# Shaping a minibinder against phosphopantetheine adenylyltransferase

An arginine stands beside a leucine on one helix of phosphopantetheine adenylyltransferase, an enzyme of coenzyme A biosynthesis, placing a positive charge next to nonpolar surface. A 92-residue minibinder was modelled against this helix and the surrounding site. All structures and outcomes here came from comparing computed predictions, and none was measured.

Target sequence: MNVVIVSGYFNPLHGGHLDMIESAAQLGEQLIVVVNNDTQQRLKKGKIILDESNRLRLMRAIKGVDSVVLAIDDDPTIVKTLEMIARQYPGDSLTFANGGDRNTTTAVPETDVCDHHHIRMVFGTGGAHKSDSSTRINQALGHQEVEPSR

Starting binder: MPERFSREFAERLARELLEVDPELGDYAVELGEALYDQNPPAEDGLDYAELIVLYFRILVENGNSQEKIDQFAEDLIEFVADGEADAPADSN

In silico complex, binder last:
């Protein structure tokens, strides 16, 4: 099978994340979402808006998500988590789909683990595309703040 | 701007939140106002109102205290008001 992996903090889940998830679900037959843990959130020094237990349960309820994995890493990467997933799917084609904030393999700390486990990397999933083809909830109505208001 | 869309969105959000828990009604007004001003509902994909209802449904079903639900609601309102709901997804 073609198994797609996306990751994020989802603290909170928002329209950009939904765009990424919907785009990633189209890249394969299964979608695994890795949710960064609370320890990792504290390293980023952002406020925990929704703790990992609630973020996991929320993500499991999103259409198109086949399984949800809490990251096992203690640093800001998902290297160990990707290695764990690769070992669970040894006969499958794995793709790590990266959101729009990443645009080269050299900027992605997971590059080596992906190379070692033959995980294909793609970029721009969900994009910054906010037009009518976007899955962003709050952009598709044409009520954008930058469009002509009357 | 159509007043009808704003009213219908706020009424839908209020109705759905009250189905989750009667004490959530005040958040529907506050969230509806914040969302309408900055991020009107999408015509395709998951409706942001549906996402908000899902949030509160999950929080209630997962056994969170009212204090935690109240704190989440305040944080969500602030997040929406700051416009961060429009941000592209970031990777880990």
């Amino acid at each position: 099978m073609n198994v797609v992996i996306v990751s994020g903090y989802f603290n909170p889940l928002h329209g950009g994340h939904l765009d990424m998830i919907e785009s990633a679900a189209q890249l394969g037959e299964q979608l695994i979402v890795v949710v960064n843990n609370d320890t990792q959130q504290r390293l980023k020094k952002g406020k925990i808006i929704l703790d990992e237990s609630n973020r996991l349960r929320l993500m499991r309820a999103i259409k198109g998500v086949d399984s949800v994995v809490l990251a096992i890493d203690d640093d800001p990467t998902i290297v160990k988590t990707l290695e764990m997933i690769a070992r669970q799917y040894p006969g499958d084609s794995l793709t790590f789909a990266n959101g729009g904030d990443r645009n080269t393999t050299t900027a992605v700390p997971e590059t080596d683990v992906c190379d070692h486990h033959h995980i294909r990397m793609v970029f721009g999933t969900g994009g910054a595309h906010k037009s009518d083809s976007s899955t962003r909830i709050n952009q598709a109505l044409g009520h954008q703040e930058v469009e002509p208001s009357r | 701007m159509p007043e009808r869309f704003s009213r219908e969105f706020a009424e839908r959000l209020a109705r759905e939140l009250l189905e989750v828990d009667p004490e959530l009604g005040d958040y529907a007004v506050e969230l509806g106002e914040a969302l309408y001003d900055q991020n009107p509902p999408a015509e395709d994909g998951l409706d942001y109102a549906e996402l908000i209802v899902l949030y509160f449904r999950i929080l209630v079903e997962n056994g969170n205290s009212q204090e935690k639900i109240d704190q989440f609601a305040e944080d969500l309102i602030e997040f929406v008001a700051d416009g961060e709901a429009d941000a592209p997804a970031d990777s880990n």

The binder met the target through helix 3, helix 4 and its C-terminal tail. Each variant was compared with the parent sequence, meaning the best design up to that point.

## Helix 3 and the binder's loops

Given glutamate in place of Tyr48, the first variant was expected to fall far short of the parent sequence in binding. This helix 3 tyrosine had no consistent target contact, yet the variant could not be docked with confidence. The contacts did not explain the loss.

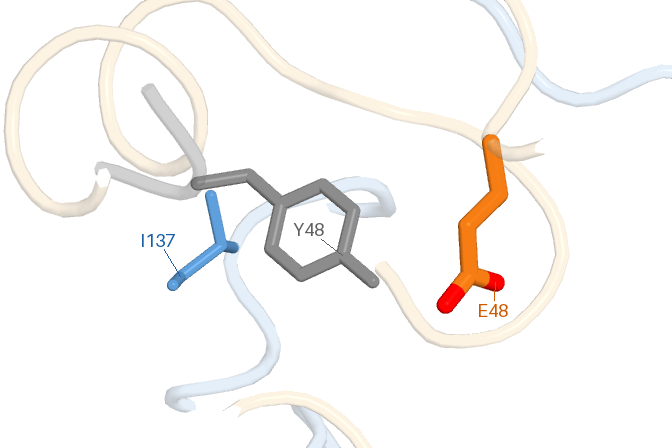
Glutamate (orange) in place of binder Tyr48 (gray), overlaid on the parent pose, with target Ile137 (blue). In every panel, a dashed line is a polar contact in that particular model; the text counts only contacts that most of the models share.

For glutamate in place of Leu54 with threonine in place of Ala87, the predicted call was far worse. Leu54, on helix 3, had rested against target Leu58, while Ala87 in the tail grazed target His14 and Gly16. No reliable complex emerged. Putting a charge against a leucine was a plausible cost, although the two substitutions were not separated.

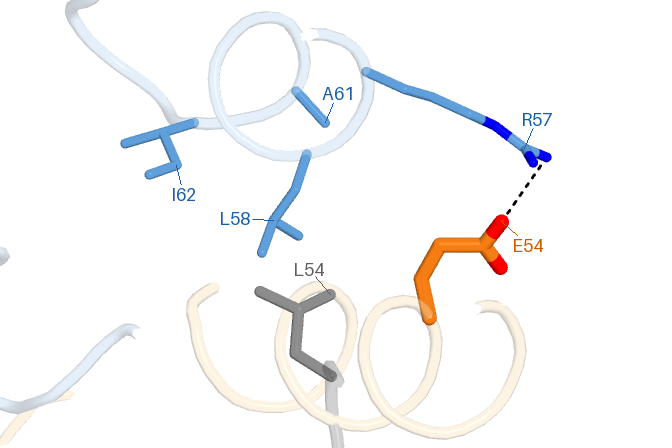
Glutamate in place of binder Leu54, with target Arg57, Leu58, Ala61 and Ile62.

Isoleucine in place of Pro40 was evaluated with histidine in place of Asn62, and the pair neither helped nor hurt predicted binding. Loop position 40 had no lasting contact either way. On helix 3, Asn62 had hydrogen-bonded to target Ser53 and Asn54. In a shifted pose, histidine bonded to target Ser53 and Arg57 and still lay against that arginine, apparently an even exchange. Neither substitution was kept.

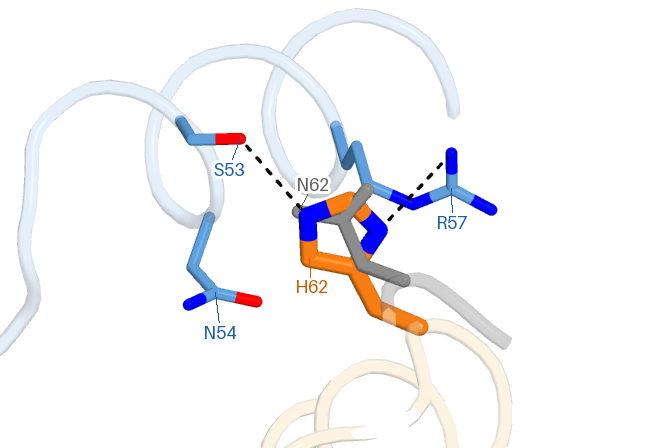
Histidine in place of binder Asn62, with target Ser53, Asn54 and Arg57.

Taken together, glutamate in place of Ile58 and glycine in place of Ala85 appeared to disfavor modelled binding strongly. Ile58 of helix 3 had covered target Arg57 and Leu58, whereas Ala85 in the tail only brushed target His14 through Gly16. The variant found no convincing placement. Glutamate can pair with arginine, but lost nonpolar packing may have mattered more, and glycine may also have loosened the tail.

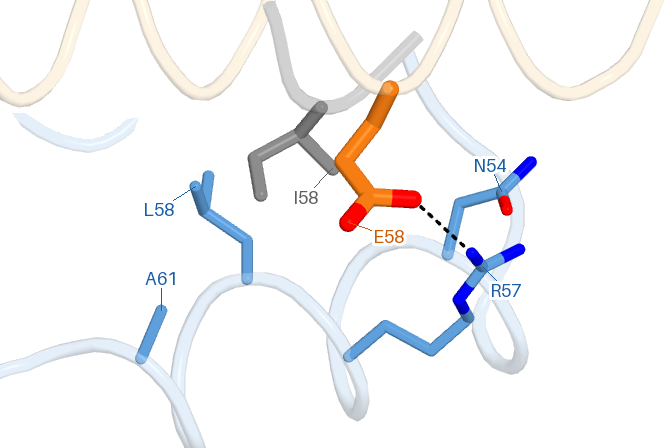
Glutamate in place of binder Ile58, with target Asn54, Arg57, Leu58 and Ala61.

## The margins of the interface

With aspartate in place of Glu43 and methionine in place of Gln71, the variant was expected to bind less well than the parent sequence. Glu43 on helix 3 had no regular partner, and Gln71 on helix 4 scarcely reached target Lys47. The pose became uncertain, for reasons these sparse contacts did not reveal.

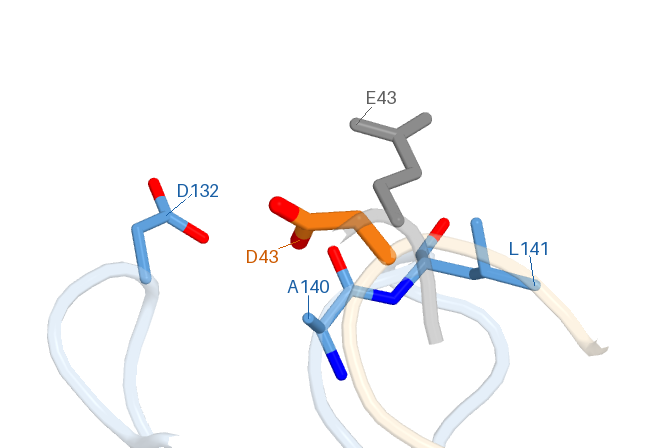
Aspartate in place of binder Glu43, overlaid on the parent pose, with target Asp132, Ala140 and Leu141.

Tryptophan in place of Pro40, combined with proline in place of Glu84, drew a computed verdict of worse. Of these loop residues, Pro40 had no persistent contact and Glu84 only skimmed target His14. The variant could not be placed reliably. A bulky ring or a stiffened tail might have been responsible, but neither was tested alone.

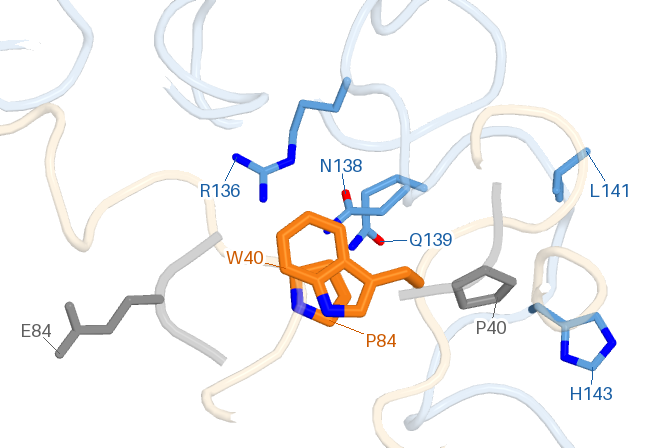
Tryptophan in place of binder Pro40 and proline in place of Glu84, overlaid on the parent pose, with target Arg136, Asn138, Gln139, Leu141 and His143.

Binding was next evaluated for arginine in place of Asp47, which was predicted to help greatly. The short aspartate on helix 3 had hardly reached target Ile137. Arginine formed salt bridges with target Asp19 and Glu22, lay along target Leu18 and hydrogen-bonded to the backbone of target Gly15. Its length and positive charge probably suited this acidic helix.

As the pose shifted, binder Ala85 and Ala87 gained backbone hydrogen bonds to target Gly15 and Gly16, and binder Ser91 bonded to target Asp101. Binder Leu59 and Asp75 lost their packing on target Leu50 and Lys47, respectively. This variant became the parent sequence.

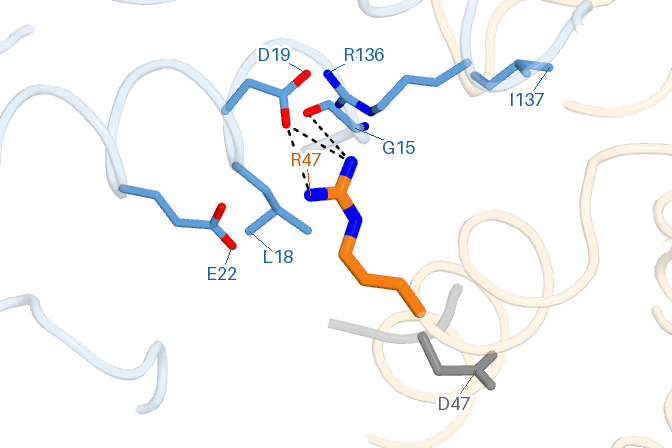
Arginine in place of binder Asp47, with target Gly15, Leu18, Asp19, Glu22, Arg136 and Ile137.

## The contact faces of helices 3 and 4

Taken on its own, tryptophan in place of Glu61 appeared to disfavor predicted binding. The helix 3 glutamate had made a salt bridge with target Arg57, and the uncharged ring found no stable contact to replace it. Losing that charge pair was one possible cost, and the added bulk was another.

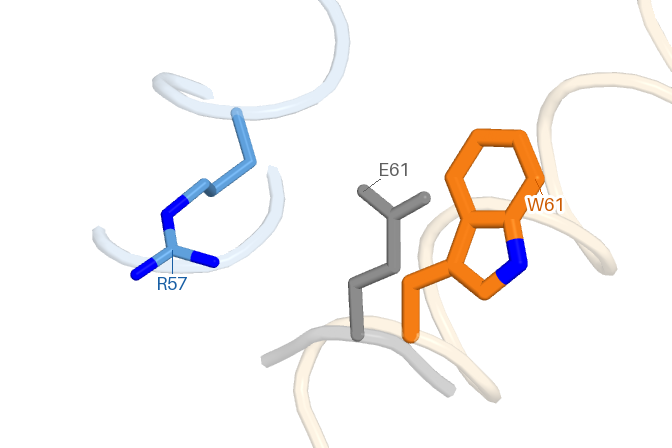
Tryptophan in place of binder Glu61, with target Arg57.

Given arginine in place of Phe72, the variant was expected to bind far less well than the parent sequence. The phenyl ring on helix 4 had pressed against target Ile49 and Leu50, and without it no dependable pose was found. These nonpolar loop residues probably offered nothing to repay stripping water from a charged group.

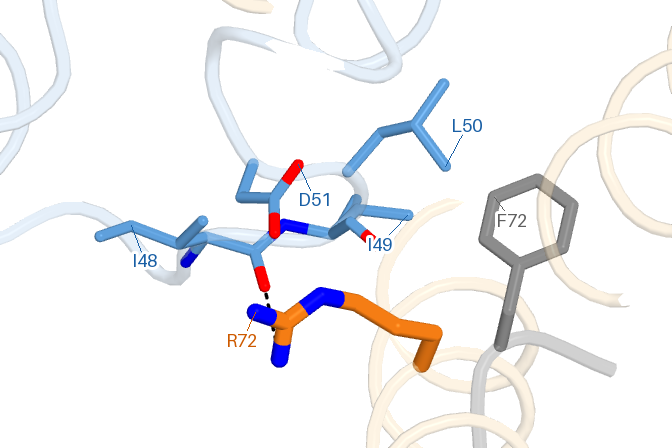
Arginine in place of binder Phe72, with target Ile48, Ile49, Leu50 and Asp51.

For aspartate in place of Leu54, the predicted call was worse. In this parent, the leucine packed against target Leu58 and Ala61, but aspartate only grazed the former. Binder Ala87 also lost its backbone bond to target Gly16. This single substitution supported what the earlier glutamate had suggested, that the patch prefers a nonpolar side chain to an acid.

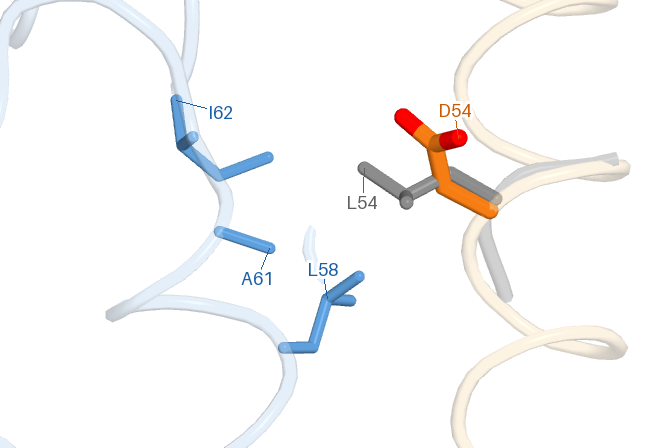
Aspartate in place of binder Leu54, with target Leu58, Ala61 and Ile62.

Glutamate in place of Tyr48 was evaluated with glutamine in place of Tyr55, and together they helped predicted binding. Tyr48 by now leaned on target His14, and glutamate kept that contact while adding a hydrogen bond to the backbone of target Gly15. Further along helix 3, glutamine preserved Tyr55's bond to the target Leu13 backbone and its contacts with target Leu50 and Leu58, but packed against target Leu13 instead of Pro12.

The pose moved, bringing binder Arg47, Leu59 and Leu76 against target Gly15, Leu50 and Pro12, respectively. Arg47 lost its bridge to target Glu22, Leu54 left target Ala61, and Ala85 lost its bond to target Gly15. Glu48 alone had fared very badly in the starting design, so its effect may have depended on Arg47, Gln55 or both. Neither substitution could take sole credit, and both entered the parent sequence.

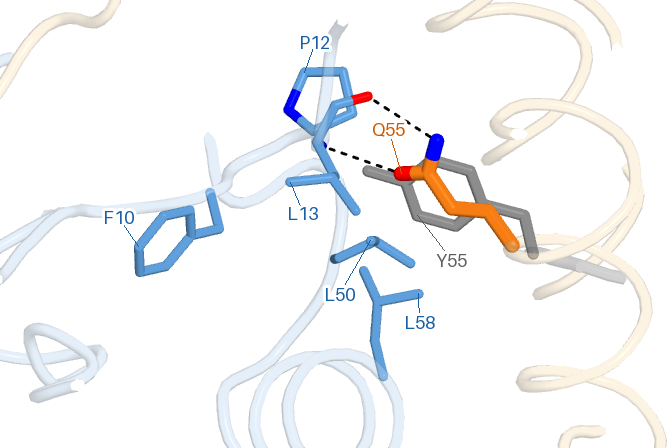
Glutamine in place of binder Tyr55, with target Phe10, Pro12, Leu13, Leu50 and Leu58.

## The tail and the helix ends

As a pair, alanine in place of Glu61 and isoleucine in place of Ala89 appeared neutral for modelled binding. In a shifted pose, Ala61 traded the salt bridge for a hydrogen bond from its backbone to target Arg57, which binder Asn62 now bonded as well. In the tail, isoleucine kept alanine's contacts with target His17 and Met20 and added target Gly16, Gly99 and Gly100. Gains may have offset a loss, or the bridge may have mattered less than the tryptophan variant implied. Neither substitution was retained.

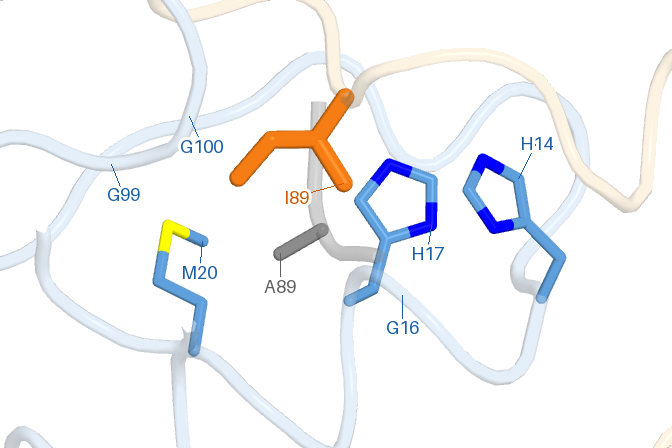
Isoleucine in place of binder Ala89, with target His14, Gly16, His17, Met20, Gly99 and Gly100.

Given methionine in place of Ala81, the variant was expected to equal the parent sequence in binding. Although the pose shifted, neither side chain at this helix 4 position engaged the target consistently, so the extra nonpolar surface probably went unused. Alanine stayed.

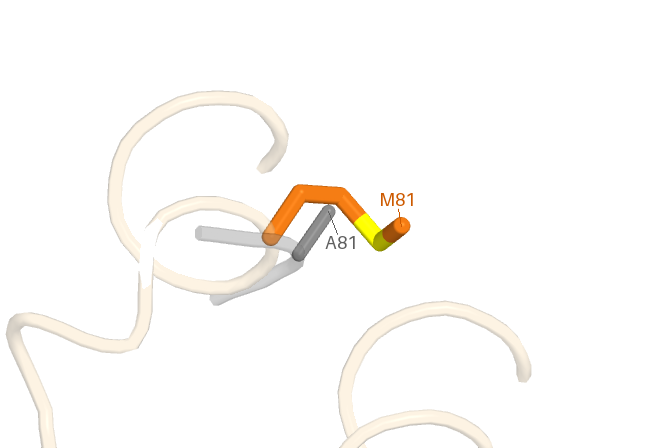
Methionine in place of binder Ala81, with no target residue near enough to draw.

For glutamine in place of Lys68, the computed call was about the same. The pose moved, and the salt bridge from helix 4 to target Asp51 disappeared, with glutamine finding no steady partner. Ion pairs exposed to water often contribute little, which may have applied here. Lysine was retained.

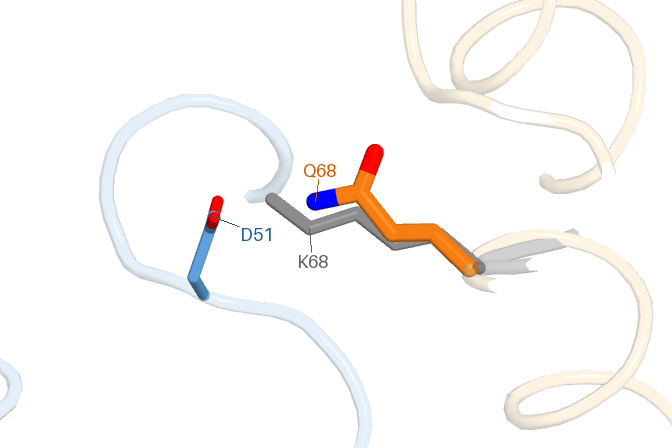
Glutamine in place of binder Lys68, with target Asp51.

When serine in place of Glu84 was evaluated, it neither helped nor hurt predicted binding. Both tail residues made only glancing contact with target His14, suggesting that the charge was dispensable. The earlier setback involving proline here therefore more likely reflected backbone restriction or the accompanying tryptophan. Serine was not carried forward.

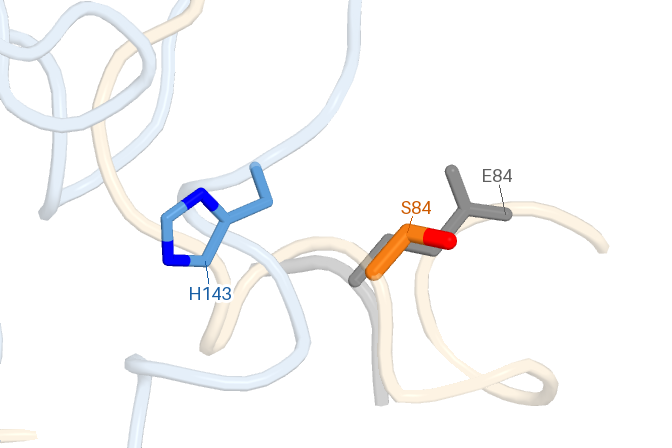
Serine in place of binder Glu84, with target His143.

## The whole interface

The best design carried arginine in place of Asp47, glutamate in place of Tyr48 and glutamine in place of Tyr55. It was predicted to bind far better than the start, with a confidently modelled interface.

Final binder: MPERFSREFAERLARELLEVDPELGDYAVELGEALYDQNPPAEDGLREAELIVLQFRILVENGNSQEKIDQFAEDLIEFVADGEADAPADSN

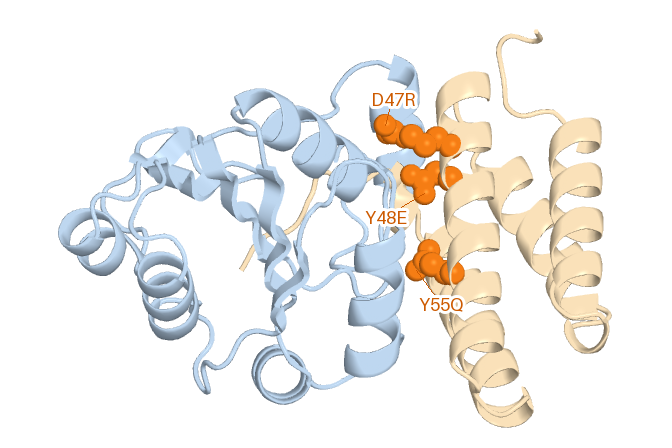
The final complex, with the target pale blue, the binder pale orange and side chains that differ from the start as orange spheres.

The predictions favored a long, positive side chain at binder position 47, facing target Asp19. Alongside it, they favored Glu48 and Gln55 as a pair, both hydrogen-bonding to the target backbone between Leu13 and Gly15. They also favored nonpolar packing by binder Leu54 against target Leu58 and by binder Phe72 against target Ile49 and Leu50, with less direct support for binder Ile58. Opposite target Arg57, glutamate was preferred to tryptophan at binder position 61, while positions 68, 81 and 84 each tolerated a single substitution. The main things to avoid were charges on the nonpolar contact face and the assumption that a substitution behaves alike in every parent sequence.